# Mutations in a Minibinder Designed against a DUF2251 Protein

The target, a DUF2251 domain-containing protein from Pseudomonadota: MNEIFESAVRSAGDLAGVFEYDGETGYFYLYEVDADSGDKIADVIWIFSGQPDFSQSDVSVRWDSSQRTVGLLIGTVLWAAFDPGSKQKFGGDYRSDGAPNIPNEVICQFTHRQ

The starting binder, a 72-residue minibinder: NLEAELKVLEDLREDFIRRFEKRLERVRKAVEESGSPEDAERLERLEKVYDRMVKMADEKIEDVKEEIAAQQ

Structure prediction before any mutation:
Amino acid sequence: MNEIFESAVRSAGDLAGVFEYDGETGYFYLYEVDADSGDKIADVIWIFSGQPDFSQSDVSVRWDSSQRTVGLLIGTVLWAAFDPGSKQKFGGDYRSDGAPNIPNEVICQFTHRQ
Amino acid sequence: NLEAELKVLEDLREDFIRRFEKRLERVRKAVEESGSPEDAERLERLEKVYDRMVKMADEKIEDVKEEIAAQQ
């Protein structure tokens, strides 16, 4: 039963991606840091329920180099992403024997290390 | 920047506590109404999850505070 909590705020400080696993369900959500209203969670992607075959150290939350897209990586694989500017979200539904349903152009944008 | 990261972590901790306390309150009411041993066991597990999640947030906050102090 290893709970997981990872987050990343983008350089402007206005948005963060957050992954929470509470021992039952794992969610990746987009957090509006400067929202004055009571609800700062702008959107959510269900990742999985039950017990994962990964641990905290396998999980990364990162913004891409342009600071436009925030992603959830498990190992080296992008499993979920938010593009706040276009209000699009991708992925979720993690399976240990499956592959993420994310367009290659989103994956490439994210894994570019330059 | 570390100060923005610290603010976000502190905000996330407070928000998690608020959301999870509402969830715990709903489960406590369900236990009172049903008297179910299964619901009572679930409540105990959720209370432990709550404590561990808050502890993880506090550890990340302390790590960032240490990095800020090291830069001064």
């Amino acid at each position: 039963m290893n709970e997981i909590f990872e987050s990343a705020v983008r350089s402007a400080g206005d948005l963060a991606g957050v992954f929470e696993y509470d021992g039952e369900t794992g969610y990746f959500y987009l957090y509006e840091v400067d929202a004055d209203s009571g609800d700062k969670i702008a959107d959510v992607i269900w990742i999985f329920s039950g017990q994962p075959d990964f641990s905290q150290s396998d999980v990364s939350v990162r913004w891409d180099s342009s600071q436009r897209t925030v992603g959830l990586l498990i190992g080296t694989v992008l499993w979920a992403a938010f593009d706040p500017g276009s209000k699009q979200k991708f992925g979720g539904d993690y399976r240990s024997d499956g592959a993420p349903n994310i367009p290659n152009e989103v994956i490439c944008q994210f894994t570019h290390r330059q | 920047n570390l100060e923005a990261e610290l603010k976000v972590l502190e905000d996330l901790r407070e928000d998690f506590i608020r959301r999870f306390e509402k969830r715990l309150e709903r489960v406590r009411k369900a236990v009172e109404e049903s008297g179910s041993p299964e619901d009572a066991e679930r409540l105990e597990r959720l209370e432990k999850v709550y404590d561990r999640m808050v502890k993880m947030a506090d550890e990340k906050i302390e790590d960032v505070k240490e990095e800020i102090a090291a830069q001064q």

The site combined hydrophobic strand residues of the target (F5, V9, V18, Y29, Y31) with acidic ones (E3, E6, E20, D22, E24), and the binder laid two helices across it. All structures and effects on binding were computed from predictions of the interface, not measured. Each variant was compared with the parent sequence, the best design up to that point.

## 1. V49S

V49S gave a far better predicted binder and became the parent sequence. In helix 2, valine had rested against target E3 and D22. Serine kept the E3 contact and hydrogen-bonded to E3 and the D22 backbone, suggesting that a small hydroxyl suited these polar surroundings. Binder F20 and L46 also gained contacts with target D22 and E24, respectively.

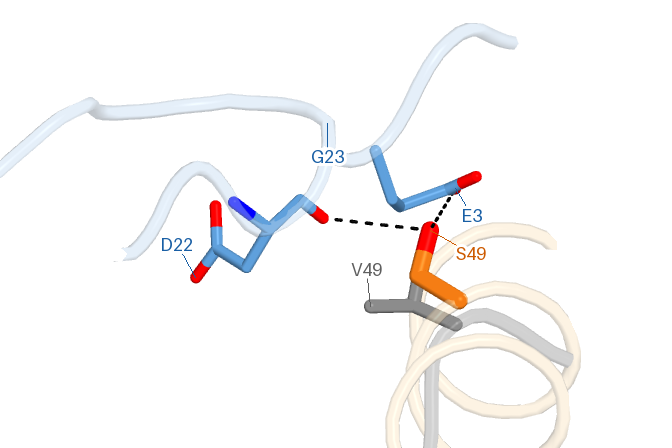
V49S (old side chain gray, new orange) with target E3, D22 and G23 (blue). Each close-up shows one of several predicted models, with close polar atoms joined by dashes; the text counts only contacts that most of the models share.

## 2. F20Q, A57V and K60Y

Together, F20Q, A57V and K60Y were expected to reduce affinity, and were discarded. V57 met target F5 more fully than alanine had, but Q20 lost phenylalanine's contact with target D22. Y60 retained none of lysine's interactions with target F5 and E6. Either loss might have outweighed the closer packing.

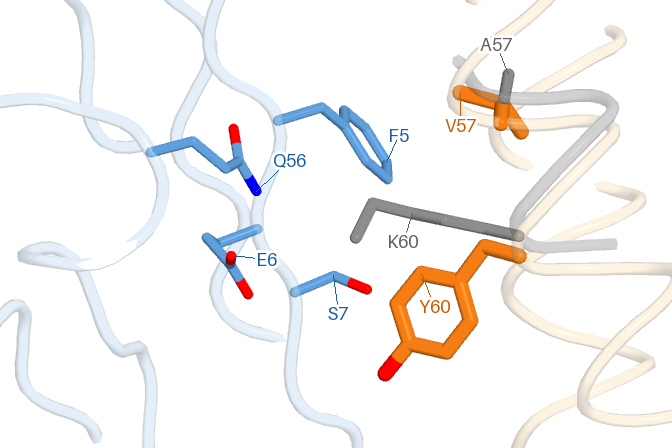
K60Y and A57V with target F5, E6 and S7.

## 3. F16R and K60L

The variant carrying F16R and K60L was a poorer predicted binder. Where F16 had only grazed target E20, arginine formed a salt bridge and also reached target F5. L60 still touched F5 but gave up the hydrogen bond to its backbone and the salt bridge to target E6. Binder F20 and S49 also lost interactions with target D22, so the cost may have been spread across the interface.

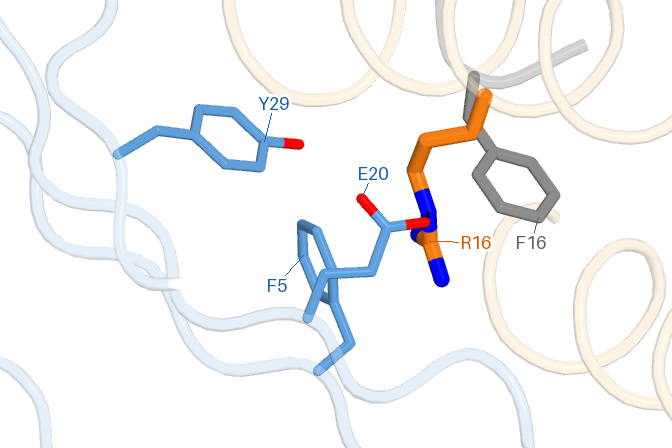
F16R with target F5, E20 and Y29.

## 4. K7M, D11F and M56Q

Combining K7M, D11F and M56Q was expected to reduce affinity. In helix 1, M7 lost lysine's contacts with target V33 and D34, while F11 gave up the salt bridge to target K40 and only brushed Y31. In helix 2, glutamine exchanged methionine's packing against target E3, I4 and F5 for hydrogen bonds to the E3 backbone and the target's own Q56, possibly a poor trade.

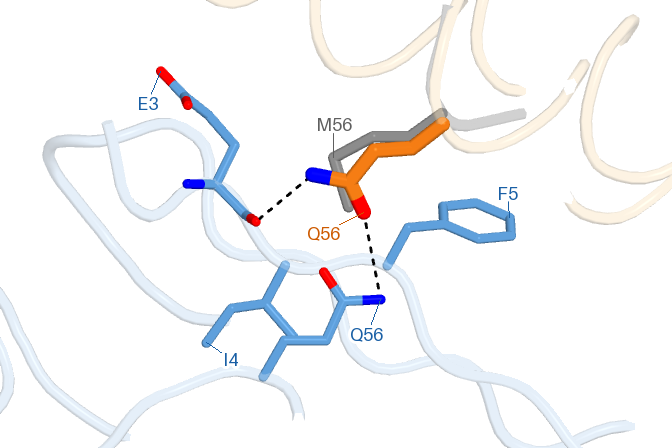
M56Q with target E3, I4, F5 and Q56.

## 5. L12P and K60R

L12P with K60R made a much poorer predicted binder, which could not be placed reliably on the target. L12 had nestled among target F5, V18, Y29 and Y31, and K60 had engaged F5 and E6. Proline disrupts helices, making it a likelier cause than the conservative arginine, although neither was tested alone.

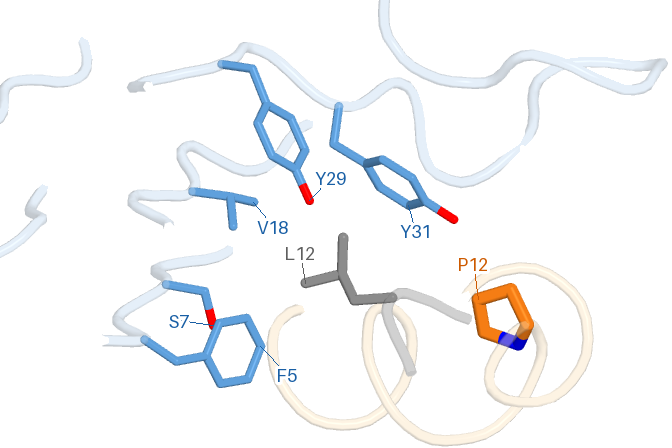
L12P, laid onto the parent's pose, with target F5, V18, Y29 and Y31.

## 6. R42E

On its own, R42E was expected to reduce affinity sharply. This helix 2 arginine had formed a salt bridge with target E24, whereas glutamate placed like charges together. Repulsion probably explained the result, along with the loss of binder F20 and L46 contacts at target D22 and E24.

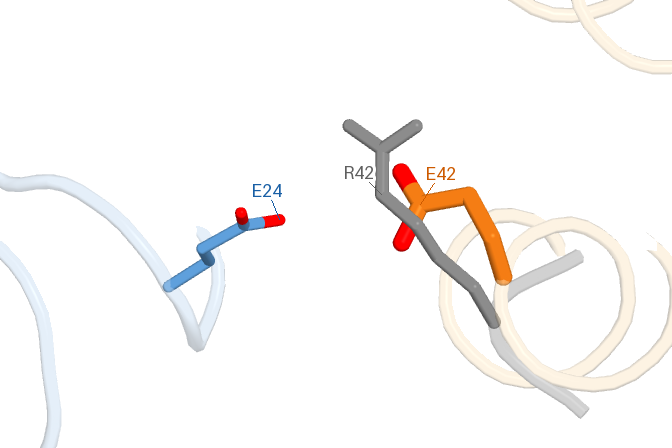
R42E with target E24.

## 7. D11L and M56L

D11L and M56L yielded a better predicted binder, and both entered the parent sequence. L11 stayed against target Y31 without aspartate's salt bridge to K40, and binder K7 no longer sat near that like-charged lysine. L56 preserved methionine's contacts with target E3, I4 and F5 and added M1. Leucine plausibly suited both partly hydrophobic patches, but the contributions could not be separated.

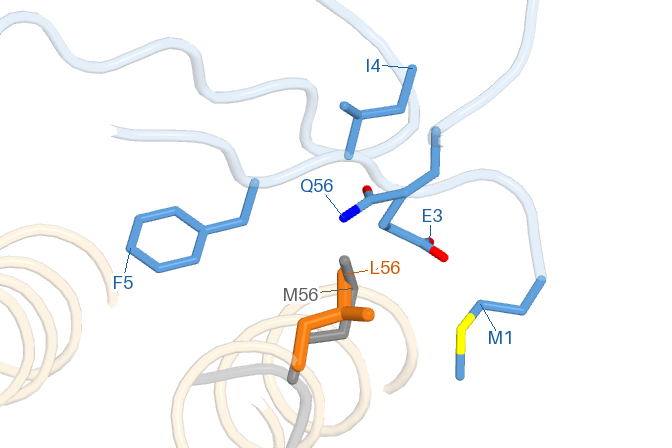
M56L with target M1, E3, I4 and F5.

## 8. E59Q

E59Q left predicted affinity essentially unchanged and was not retained. Neither side chain at this helix 2 position made lasting contact with the target, so removing the charge presumably mattered little.

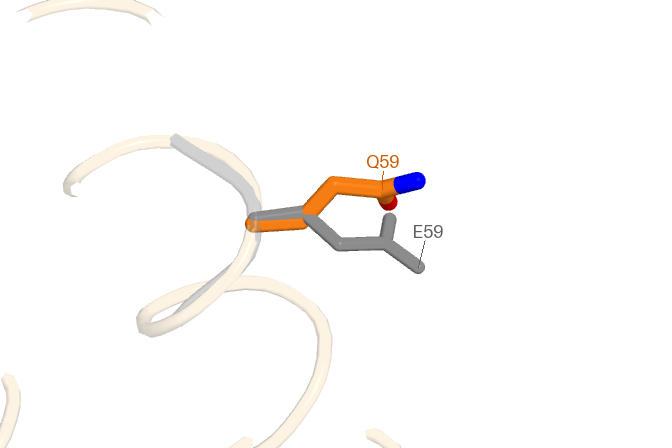
E59Q, with no target residue close enough to be drawn.

## 9. V8K, L12Y and D15V

A far poorer predicted binder resulted from V8K, L12Y and D15V, and its position on the target was uncertain. In the parent, V8 had contacted target V9 and V33, L12 had filled the patch around F5 and V18, and D15 had hydrogen-bonded to Y31. Burying a charge, crowding that patch or removing the hydrogen bond could each have unseated helix 1.

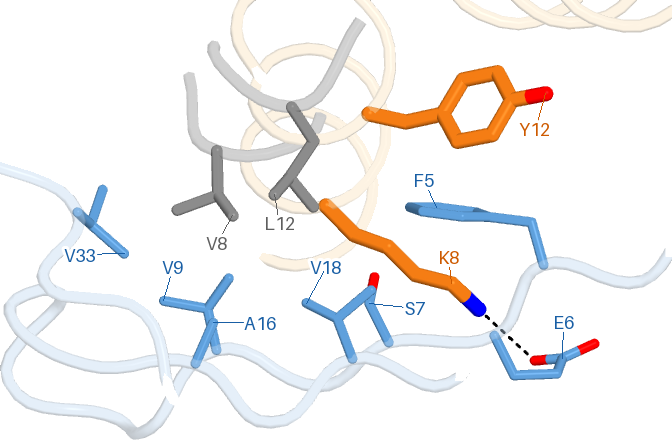
L12Y and V8K with target F5, V9, V18 and V33.

## 10. L24I and M53L

With L24I and M53L, predicted binding was about the same, and the parent sequence stood. Binder position 24 engaged the target with neither side chain. L53 kept methionine's contact with target E3 and exchanged E20 for D22, while gains and losses elsewhere apparently balanced.

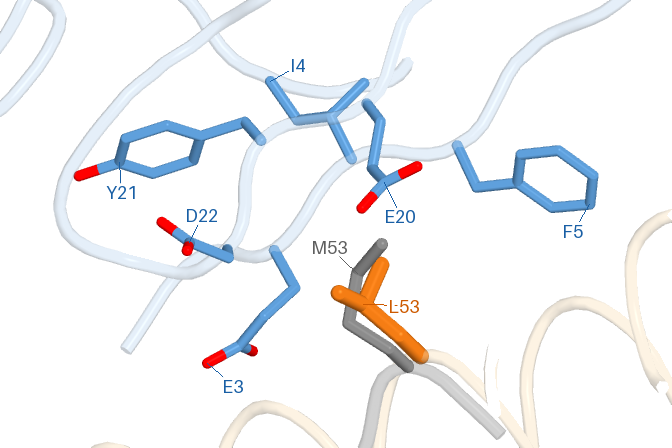
M53L with target E3, E20 and D22.

## 11. A4I, Y50K and A57V

A4I, Y50K and A57V were jointly expected to enhance affinity, and all were carried forward. Alanine at binder position 4 had scarcely reached target V9; isoleucine lay against V9 and G13. Position 50 had no persistent target contact before or after. V57, like alanine, touched target F5, and binder M53 gained contacts with target I4 and F5. Fuller hydrophobic packing was a plausible explanation, although binder L9 and L12 lost some contact.

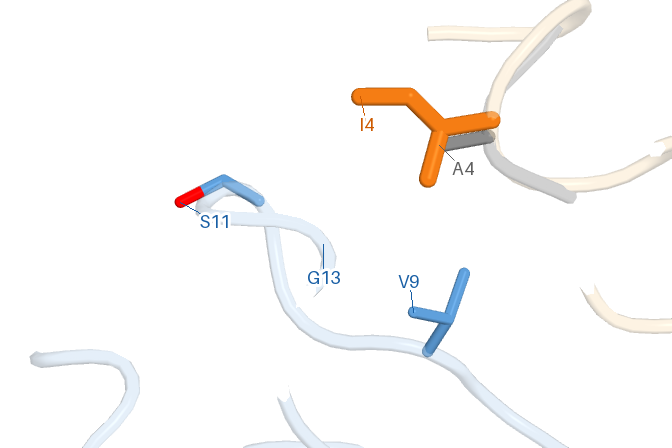
A4I with target V9, S11 and G13.

## 12. L46K and K60W

The pair L46K and K60W made no appreciable difference to predicted affinity and was not kept. Leucine had leaned on target E24, and K46 added salt bridges to D22 and E24. W60 lay across target F5, E6 and S7 but lacked lysine's salt bridge to E6. Binder F16 gained packing while K7, R19 and R23 lost salt bridges, perhaps cancelling the gains.

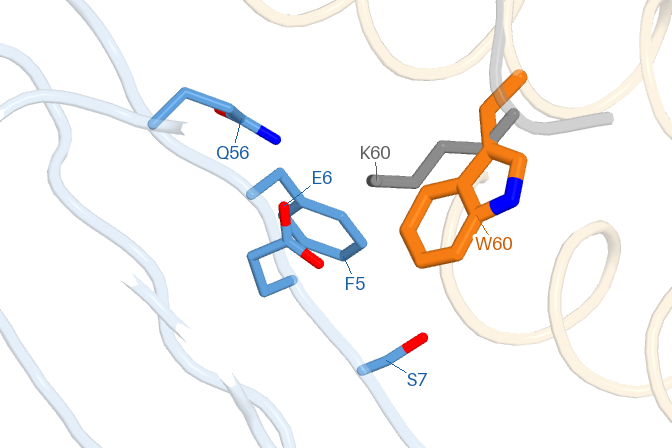
K60W with target F5, E6 and S7.

## 13. R19H and R42K

R19H and R42K were expected to reduce affinity greatly. R19 had formed a salt bridge with target E20, hydrogen-bonded to Y29 and touched I41; histidine merely skimmed E20. K42 kept its positive charge yet lost the salt bridge to target E24. Arginine's reach and guanidinium group may therefore have mattered at one or both positions.

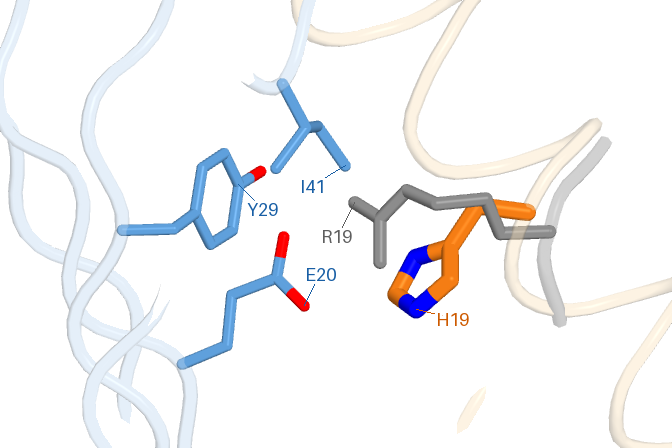
R19H with target E20, Y29 and I41.

## 14. M53V

M53V was neither a better nor a poorer predicted binder, and methionine stayed. It had spanned target E3, I4, F5 and E20, whereas valine reached only E3. Binder F16 gained contacts with target F5, V18 and Y29, possibly compensating, but salt bridges were lost too, so the contacts did not fully explain the tolerance.

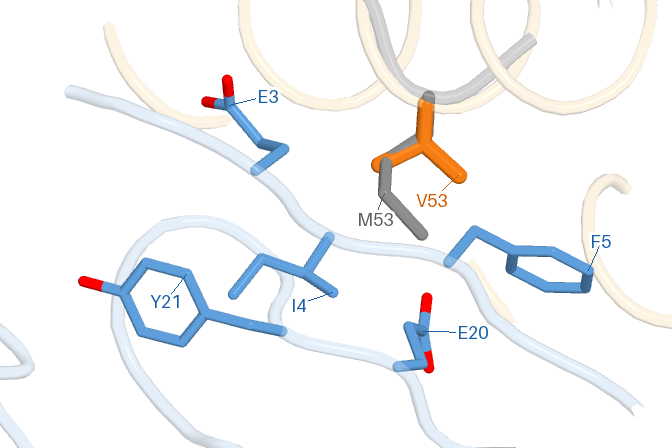
M53V with target E3, I4, F5 and E20.

## 15. I4A, F16Y and L56D

The combination of I4A, F16Y and L56D was a poorer predicted binder. A4 largely withdrew from target V9 and G13, and Y16, like phenylalanine, hardly met target E20. D56 lost leucine's packing against target I4 and F5 and brought a negative charge near E3. Reduced hydrophobic contact probably contributed, consistent with trial 4.

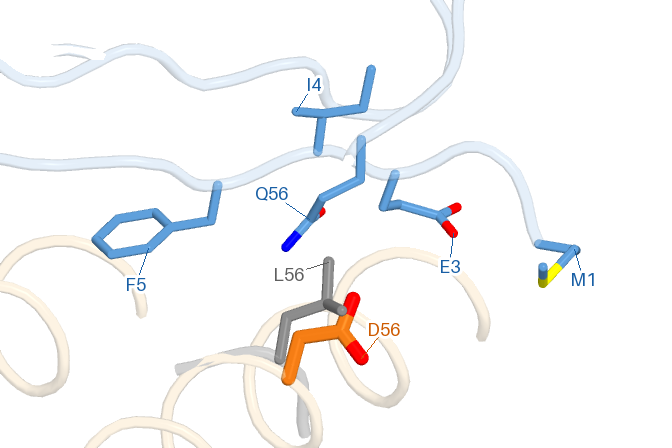
L56D with target E3, I4 and F5.

## 16. K7R and S49V

Predicted affinity held roughly steady with K7R and S49V, and neither was adopted. R7 preserved the salt bridge to target D34. V49 touched target D22 but lacked serine's hydrogen bonds. The contacts did not explain why reversing trial 1 cost so little; the arginine or the intervening mutations may have compensated.

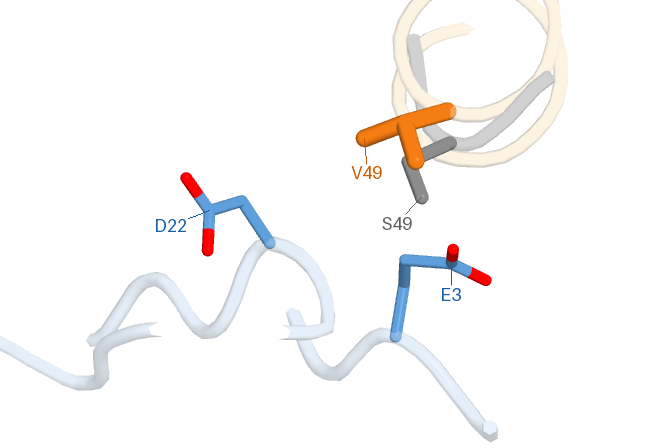
S49V with target E3 and D22.

## The final design and what the target favored

The best design came from trial 11 and carried A4I, D11L, V49S, Y50K, M56L and A57V. It was a far better predicted binder than the start, with a confidently modelled interface.

Its sequence: NLEIELKVLELLREDFIRRFEKRLERVRKAVEESGSPEDAERLERLEKSKDRMVKLVDEKIEDVKEEIAAQQ

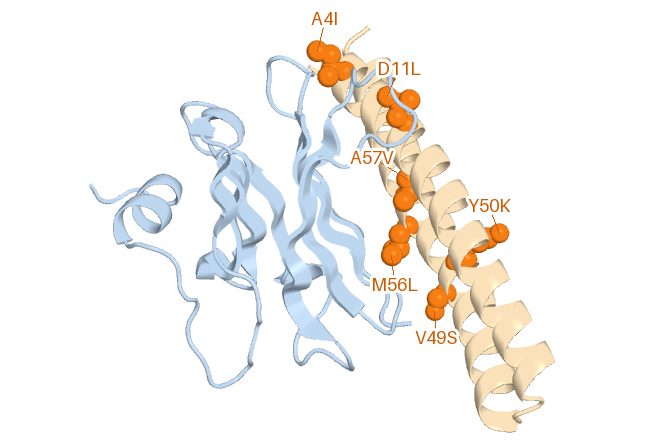
The final complex, with the target pale blue, the binder pale orange and the side chains that differ from the start as orange spheres.

The predictions favored aliphatic side chains over the target's strands: binder I4 and V8 at V9, L11 and L12 at Y31, and L56 and V57 at F5. They also favored positive charge facing the acidic residues, especially binder R19 at target E20 and R42 at E24. Serine at binder position 49 helped early but later seemed replaceable, and position 53 tolerated smaller hydrophobic residues.

The clearest thing to avoid was negative charge at binder position 42. Evidence from combined mutations also argued against proline or tyrosine at 12, lysine at 8, valine at 15, polar residues at 56, and shorter replacements for the arginines at 19 and 42.